# Editing a nanobody against ribosome-binding factor A

The target is ribosome-binding factor A from Gemmatimonadota: MRAPRRRPDQVGETIRQVIADLLLTELRDPRIGFATVTGVLVTPDLSVATVRVSVMGTEEERAQALEGLSSAAGFLRGRVGRALTARIVPELRFELDRGLEHAARINQILSELRPPEPEAPAGDEATEGNPGEPAS

The starting nanobody, numbered sequentially rather than by an antibody scheme: QVQLVESGGGLVQAGGSLRLSCAASGFTSSIGQMAWFRRAPGKEREFVAAIYLTSGITFYTDSVKGRFTISRDHAKNTVSLQMNSLRPEDTAVYYCATVDQSTLLYYWGQGTRVTVSA

Here is the predicted structure of the unmutated complex.
Amino acid sequence: MRAPRRRPDQVGETIRQVIADLLLTELRDPRIGFATVTGVLVTPDLSVATVRVSVMGTEEERAQALEGLSSAAGFLRGRVGRALTARIVPELRFELDRGLEHAARINQILSELRPPEPEAPAGDEATEGNPGEPAS
Amino acid sequence: QVQLVESGGGLVQAGGSLRLSCAASGFTSSIGQMAWFRRAPGKEREFVAAIYLTSGITFYTDSVKGRFTISRDHAKNTVSLQMNSLRPEDTAVYYCATVDQSTLLYYWGQGTRVTVSA
């Protein structure tokens, strides 16, 4: 056959966009906090979609966010089904993506270990709120 | 180039109030959510509050519910954190944060220090 019609990666990106939008606009569960959908991996038979979520917070806050998202899985799956217009809608599973959090934490640790360079202080001092902060 | 600039920190007595502000600039795409985090000495950074900018939906960590209010200033593209009934355990550096939904990069401000004396 010439072109595969239902590539798992294309379905995954569609699901990511739908869920990311719903997270930003509709989900109200107070456990979710500061969460970002970073990717969706769909099985080749399109039966399961694993939604990767980055959550900035403590381990407890991350666990709470997964619980909130998982409790919304049926609602989210319904919306995904409408967006895919497909007869088969993957089951949604949520897991933490720790890559962005690790990168941010490593950058913070490296900043604390490096002595501050005596670079143009205007960049850093511009945010102190001093009146001597011309835009630069 | 996205920048976040916090302001409004300071020293305040327990029971007092402070209002923090976070001004965001340099956006080429819309920001979907903004949040406040805090780091007390010797502790990990913890989530305080978030607002999802399109829906207006807000989230708070339990220890600040009823005392802190996050809001968006529609006129200035600014997010604020009104902190009332402050306690010594609220002492921390407070950071504003966002994520660019298209690149998935996190952006953090420099932080503003809040000290609550007994």

Every structure and outcome here reflects a computed view of the interface, not a laboratory measurement.

## p.Ser55Asn and p.Phe59Met

The p.Ser55Asn, p.Phe59Met mutant's predicted engagement with the target fades sharply. In the starting design, our reference until a mutant improves on it, both residues sit in the CDR2 loop. Ser55 hydrogen-bonds to the backbone of target Leu24 and touches target Thr25, while Phe59 covers target Asp29, Pro30, Ile32 and Gly33. The mutant cannot be placed reliably. Flexible methionine may be a poor substitute for a flat ring, but either edit could be responsible.

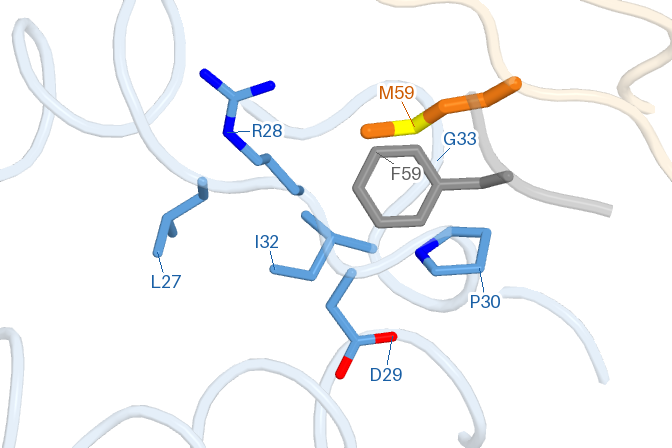
p.Phe59Met near target Asp29, Pro30 and Ile32, with the old side chain gray, the new one orange and target residues blue. Each close-up shows one of several predicted models, with close polar atoms joined by dashes; only those that persist from model to model count as bonds in the text.

## p.Gln33Leu and p.Tyr52Trp

Together, p.Gln33Leu and p.Tyr52Trp seem to hurt modelled binding badly. Binder Gln33 (CDR1) and Tyr52 (CDR2) both touch target Leu24 and hydrogen-bond to the backbone of target Ala35. No dependable complex emerges afterward. Leucine's side chain cannot hydrogen-bond and tryptophan lacks tyrosine's hydroxyl, so both edits plausibly disturb backbone recognition.

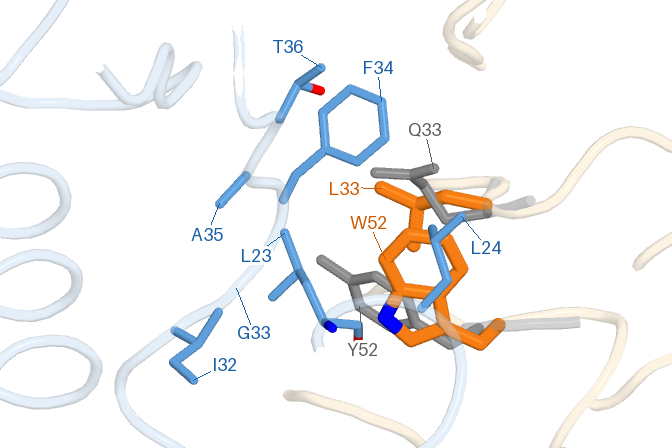
p.Gln33Leu and p.Tyr52Trp, overlaid on the reference pose near target Leu24, Gly33 and Ala35.

## p.Ala35Arg

The bottom line on p.Ala35Arg is much poorer predicted binding. Binder Ala35, in CDR1, rests against target Phe34, and with arginine there the placement becomes uncertain. A long, charged side chain probably cannot fit where a methyl group meets this ring.

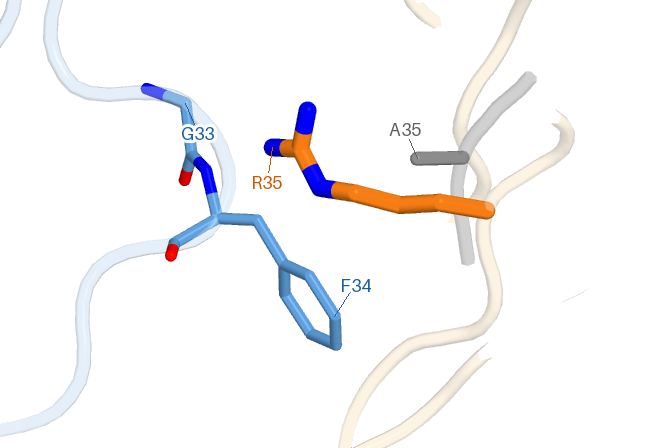
p.Ala35Arg beside target Gly33 and Phe34.

## p.Gly32Tyr and p.Ala35Trp

Expected binding after p.Gly32Tyr and p.Ala35Trp is far worse than the reference's. In CDR1, Gly32 only grazes target Leu24, while binder Ala35 meets target Phe34. The mutant has no trustworthy pose. Crowding at position 35 would explain both this result and the arginine one, though the added tyrosine may contribute.

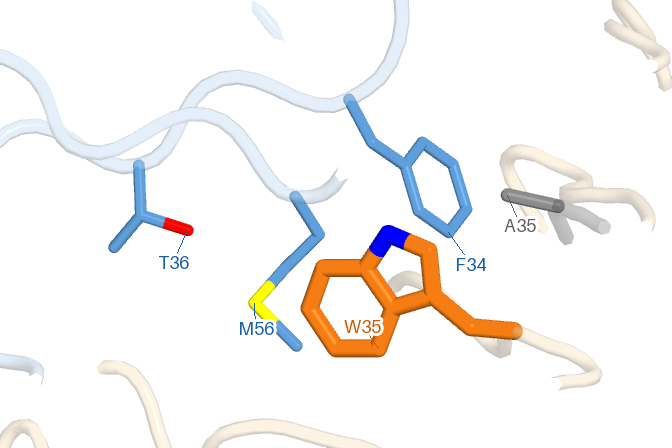
p.Ala35Trp among target Phe34, Thr36 and Met56.

## p.Ala97Ile and p.Leu104Asp

With p.Ala97Ile and p.Leu104Asp, predicted engagement falls steeply. In CDR3, Ala97 brushes target Phe34 and Leu104 leans on Thr38 in a target strand. The new contacts cannot be assigned with confidence. Extra bulk at 97 or a charge replacing the greasy contact at 104 could be the cause.

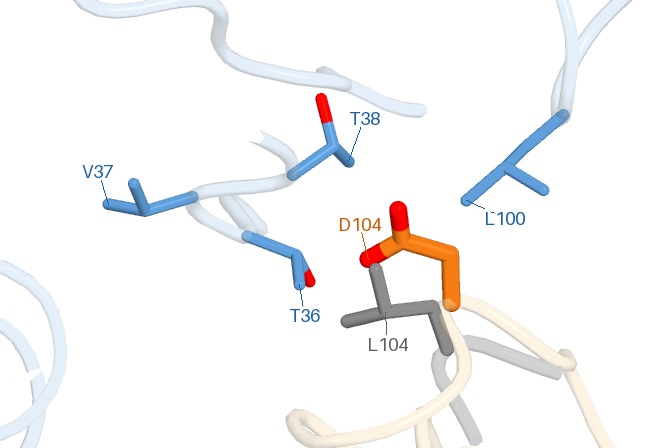
p.Leu104Asp, overlaid on the reference pose near target Thr38 and Leu100.

## p.Ala50Ile and p.Tyr52Trp

The pair p.Ala50Ile and p.Tyr52Trp appears very damaging to computed binding. In CDR2, Ala50 makes no consistent contact, whereas Tyr52 lies against target Leu23 and Leu24 and bonds to the backbone of target Gly33 and Ala35. The mutant finds no convincing placement. Tryptophan is again a suspect, but again has a companion edit.

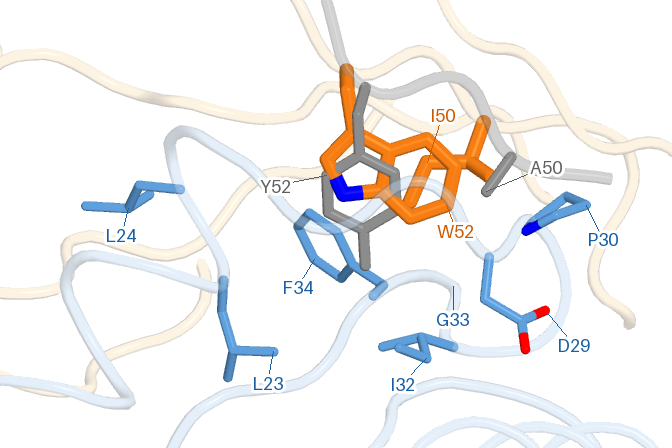
p.Ala50Ile and p.Tyr52Trp near target Leu23, Leu24 and Phe34.

## p.Ser55Met and p.Leu104Arg

For p.Ser55Met and p.Leu104Arg, the verdict is far poorer predicted binding. Binder position 55 loses its hydroxyl beside target Leu24, and position 104 gains a charge where leucine met target Thr38. Either could be costly, and the resulting pose is too uncertain to read.

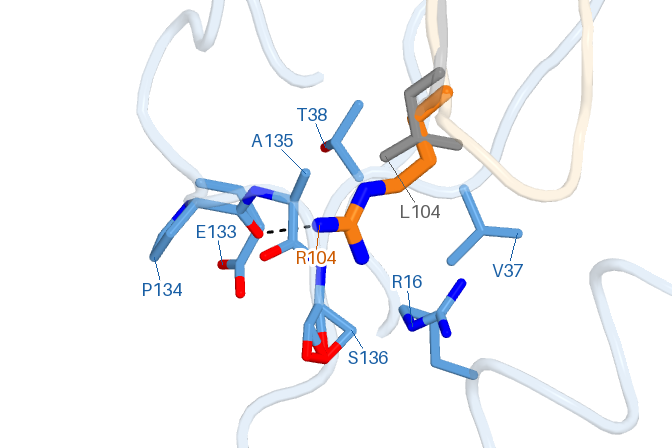
p.Leu104Arg near target Arg16, Val37 and Thr38.

## p.Thr54Arg and p.Ile57Phe

Modelled binding after p.Thr54Arg and p.Ile57Phe is better than the reference's. In CDR2, Arg54 keeps threonine's contact with target Thr25 and adds a salt bridge to target Asp21. Phe57 retains target Glu26 and Arg28 and also reaches target Leu27. The pose shifts, bringing binder Val99 against target Phe34. Charge pairing and broader packing may both help. This mutant becomes the reference.

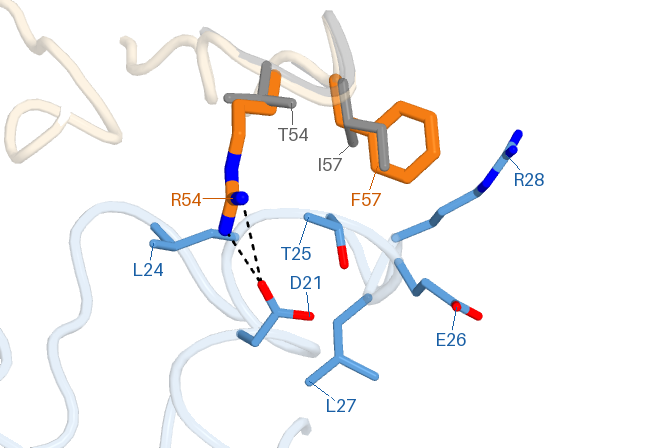
p.Thr54Arg and p.Ile57Phe with target Asp21 and Leu24 through Arg28.

## p.Ser55Ala

The p.Ser55Ala mutant's engagement is predicted to fade. Binder residue 55 touches target Thr25 before and after, and a shift brings binder Phe57 against that threonine too. These contacts do not explain the decline. Serine stays.

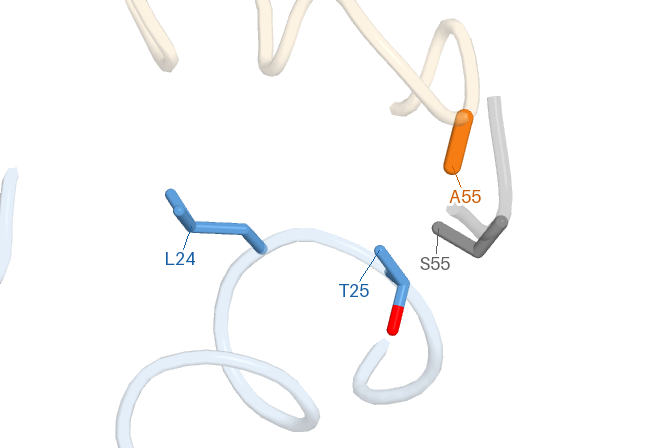
p.Ser55Ala beside target Leu24 and Thr25.

## p.Ser55Thr and p.Leu105Glu

Combining p.Ser55Thr with p.Leu105Glu seems to help computed binding. Binder Thr55 keeps a hydroxyl, adds a methyl group, and touches target Arg28 as well as Thr25. CDR3 position 105 has no persistent contact in either form.

As the pose adjusts, binder Gln33 and Ala50 gain contacts with target Leu24 and Phe34, respectively, and binder Phe57 trades target Glu26 for Asp29. Binder Phe47 leaves target Gly33, and binder Tyr52 loses its bond to target Ala35. Threonine offers the more direct explanation, but its effect is not isolated. Both edits enter the reference.

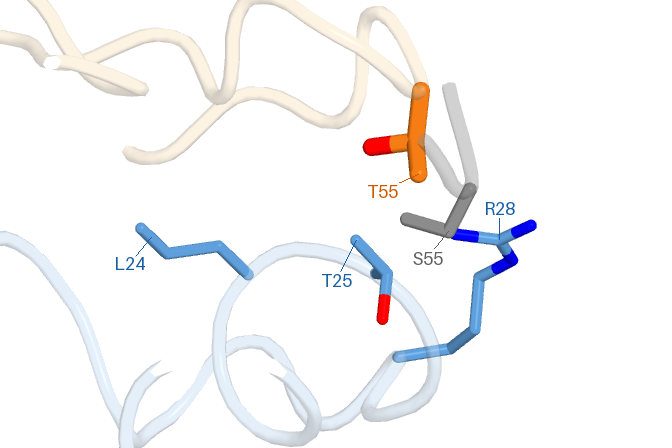
p.Ser55Thr with target Leu24, Thr25 and Arg28.

## p.Phe57Leu

The bottom line on p.Phe57Leu is improved predicted binding. Binder Phe57 spans target Arg28, Asp29 and Pro30, while leucine keeps only Arg28. In the shifted pose, however, binder Tyr52 recovers its bond to target Ala35, the backbone of binder Thr55 bonds to target Arg28, and binder Phe59 reaches target Arg31. Binder Ala50 and Arg54 lose their packing. A smaller side chain may let its neighbours settle against this loop, so judge an edit beyond its own contacts. Leu57 joins the reference.

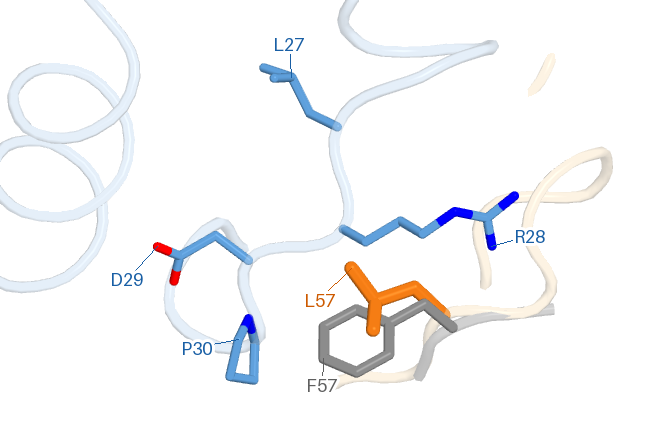
p.Phe57Leu near target Arg28, Asp29 and Pro30, with the old binder overlaid on the new pose.

## p.Tyr52Met

Predicted binding after p.Tyr52Met is far below the reference's. Methionine merely skims target Leu23 and Gly33, giving up tyrosine's packing and its hydrogen bonds to the target backbone. Binder Thr55 and Phe59 also lose contacts as the pose moves. Consistent with the tryptophan mutants, this site seems to need tyrosine's particular arrangement of ring and hydroxyl.

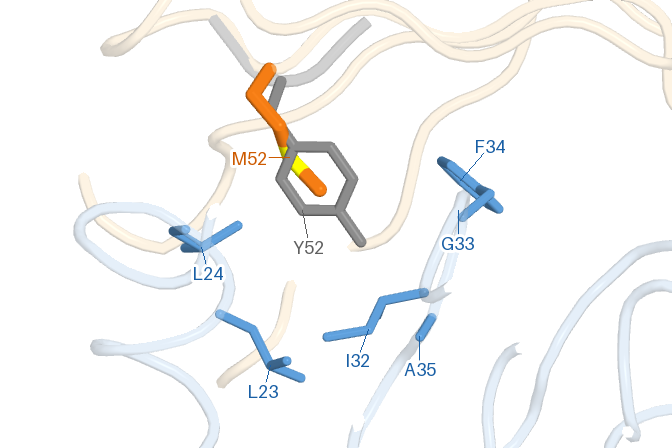
p.Tyr52Met among target Leu23, Leu24, Gly33 and Ala35.

## p.Val99Leu and p.Leu104Gln

The p.Val99Leu, p.Leu104Gln mutant's modelled engagement weakens greatly. In the reference, these CDR3 residues meet target Phe34 and Thr38, respectively; the mutant has no reliable placement. Leucine may crowd the ring, or glutamine may be too polar for position 104.

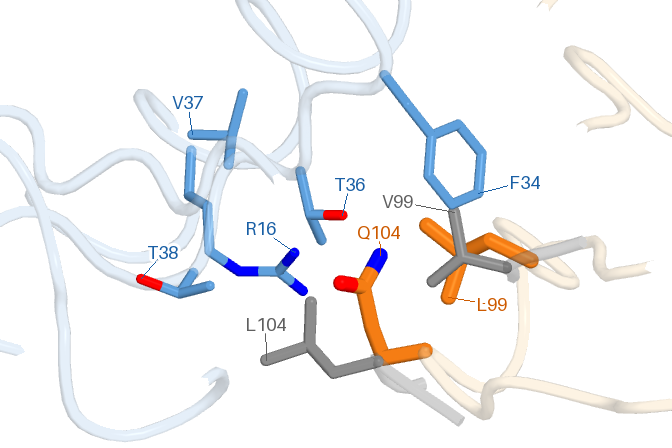
p.Val99Leu and p.Leu104Gln, overlaid on the reference pose near target Phe34 and Thr38.

## p.Ser30Arg and p.Arg54Asn

Together, p.Ser30Arg and p.Arg54Asn seem to hurt predicted binding. CDR1 position 30 loses a faint touch on target Leu24. Binder Arg54 by now only grazes target Leu24 and Thr25, and asparagine sits more firmly against the latter. The cost may lie elsewhere: in the shifted pose, binder Val99 moves from target Phe34 to Thr36, and binder Gln101 loses its bond to the backbone of target Ala35 and its contact with target Thr36.

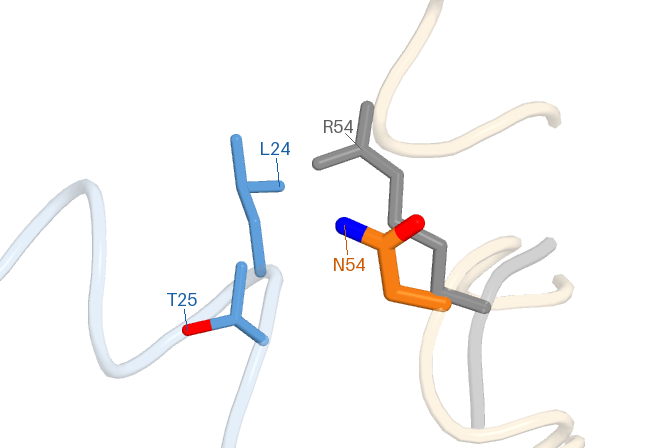
p.Arg54Asn beside target Leu24 and Thr25.

## p.Leu104Val and p.Tyr106Gln

For p.Leu104Val and p.Tyr106Gln, the result is much poorer expected binding. In CDR3, Val104 keeps target Thr38 and adds target Leu100. Tyr106 lies against target Phe34, Met56 and Leu100 and hydrogen-bonds to target Thr36. Glutamine instead touches target Leu100 and Ala104, bonding to the former's backbone. Removing the ring from this hydrophobic patch is a plausible cause, although valine may share the blame.

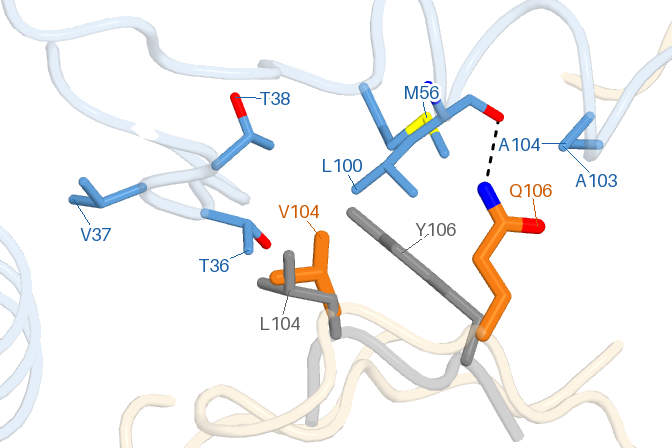
p.Leu104Val and p.Tyr106Gln near target Thr38, Met56 and Leu100.

## p.Ser30Pro and p.Tyr107Phe

Computed binding after p.Ser30Pro and p.Tyr107Phe is worse than the reference's. Proline loses serine's glancing contact with target Leu24, and CDR3 position 107 has no stable contact either way. Yet the pose shifts: binder Val99 leaves target Phe34, and binder Gln101 loses its bonds to the backbone of target Ala35 and Val37. The effect is presumably indirect, perhaps through loop shape.

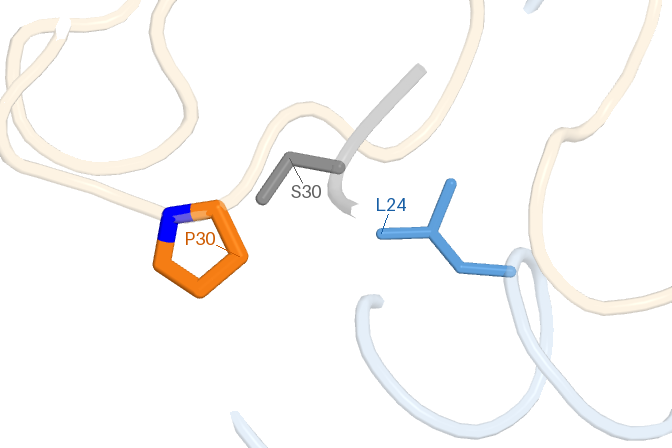
p.Ser30Pro near target Leu24.

## The final design and what the target favors

The best design carries p.Thr54Arg, p.Ser55Thr, p.Ile57Leu and p.Leu105Glu. Its interface is confidently modelled, and its predicted binding is far better than the starting design's.

Its sequence: QVQLVESGGGLVQAGGSLRLSCAASGFTSSIGQMAWFRRAPGKEREFVAAIYLRTGLTFYTDSVKGRFTISRDHAKNTVSLQMNSLRPEDTAVYYCATVDQSTLEYYWGQGTRVTVSA

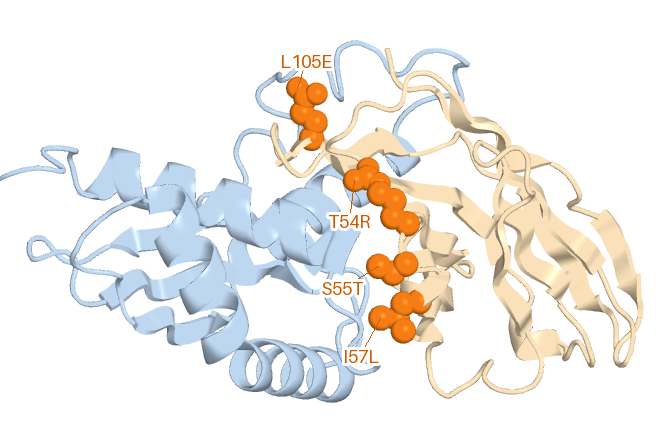
The final complex, with the target pale blue, the binder pale orange and side chains that differ from the start as orange spheres.

The predictions favor a binder that surrounds target Phe34, here using Gln33, Ala35, Phe37, Phe47, Val99 and Tyr106, and that hydrogen-bonds to the nearby target backbone through Gln33, Tyr52 and Gln101.

Single edits support a small residue at binder position 35, tyrosine at 52, leucine over phenylalanine at 57, and serine over alanine at 55, where threonine also appears suitable. Paired edits suggest, less firmly, keeping aromatic rings at 59 and 106, valine at 99 and leucine at 104. The separate value of Arg54 and Glu105 remains unknown.

The predictions disfavor extra bulk around target Phe34, polar or charged replacements for binder Leu104, and even peripheral edits that draw binder Gln101 away from the target backbone.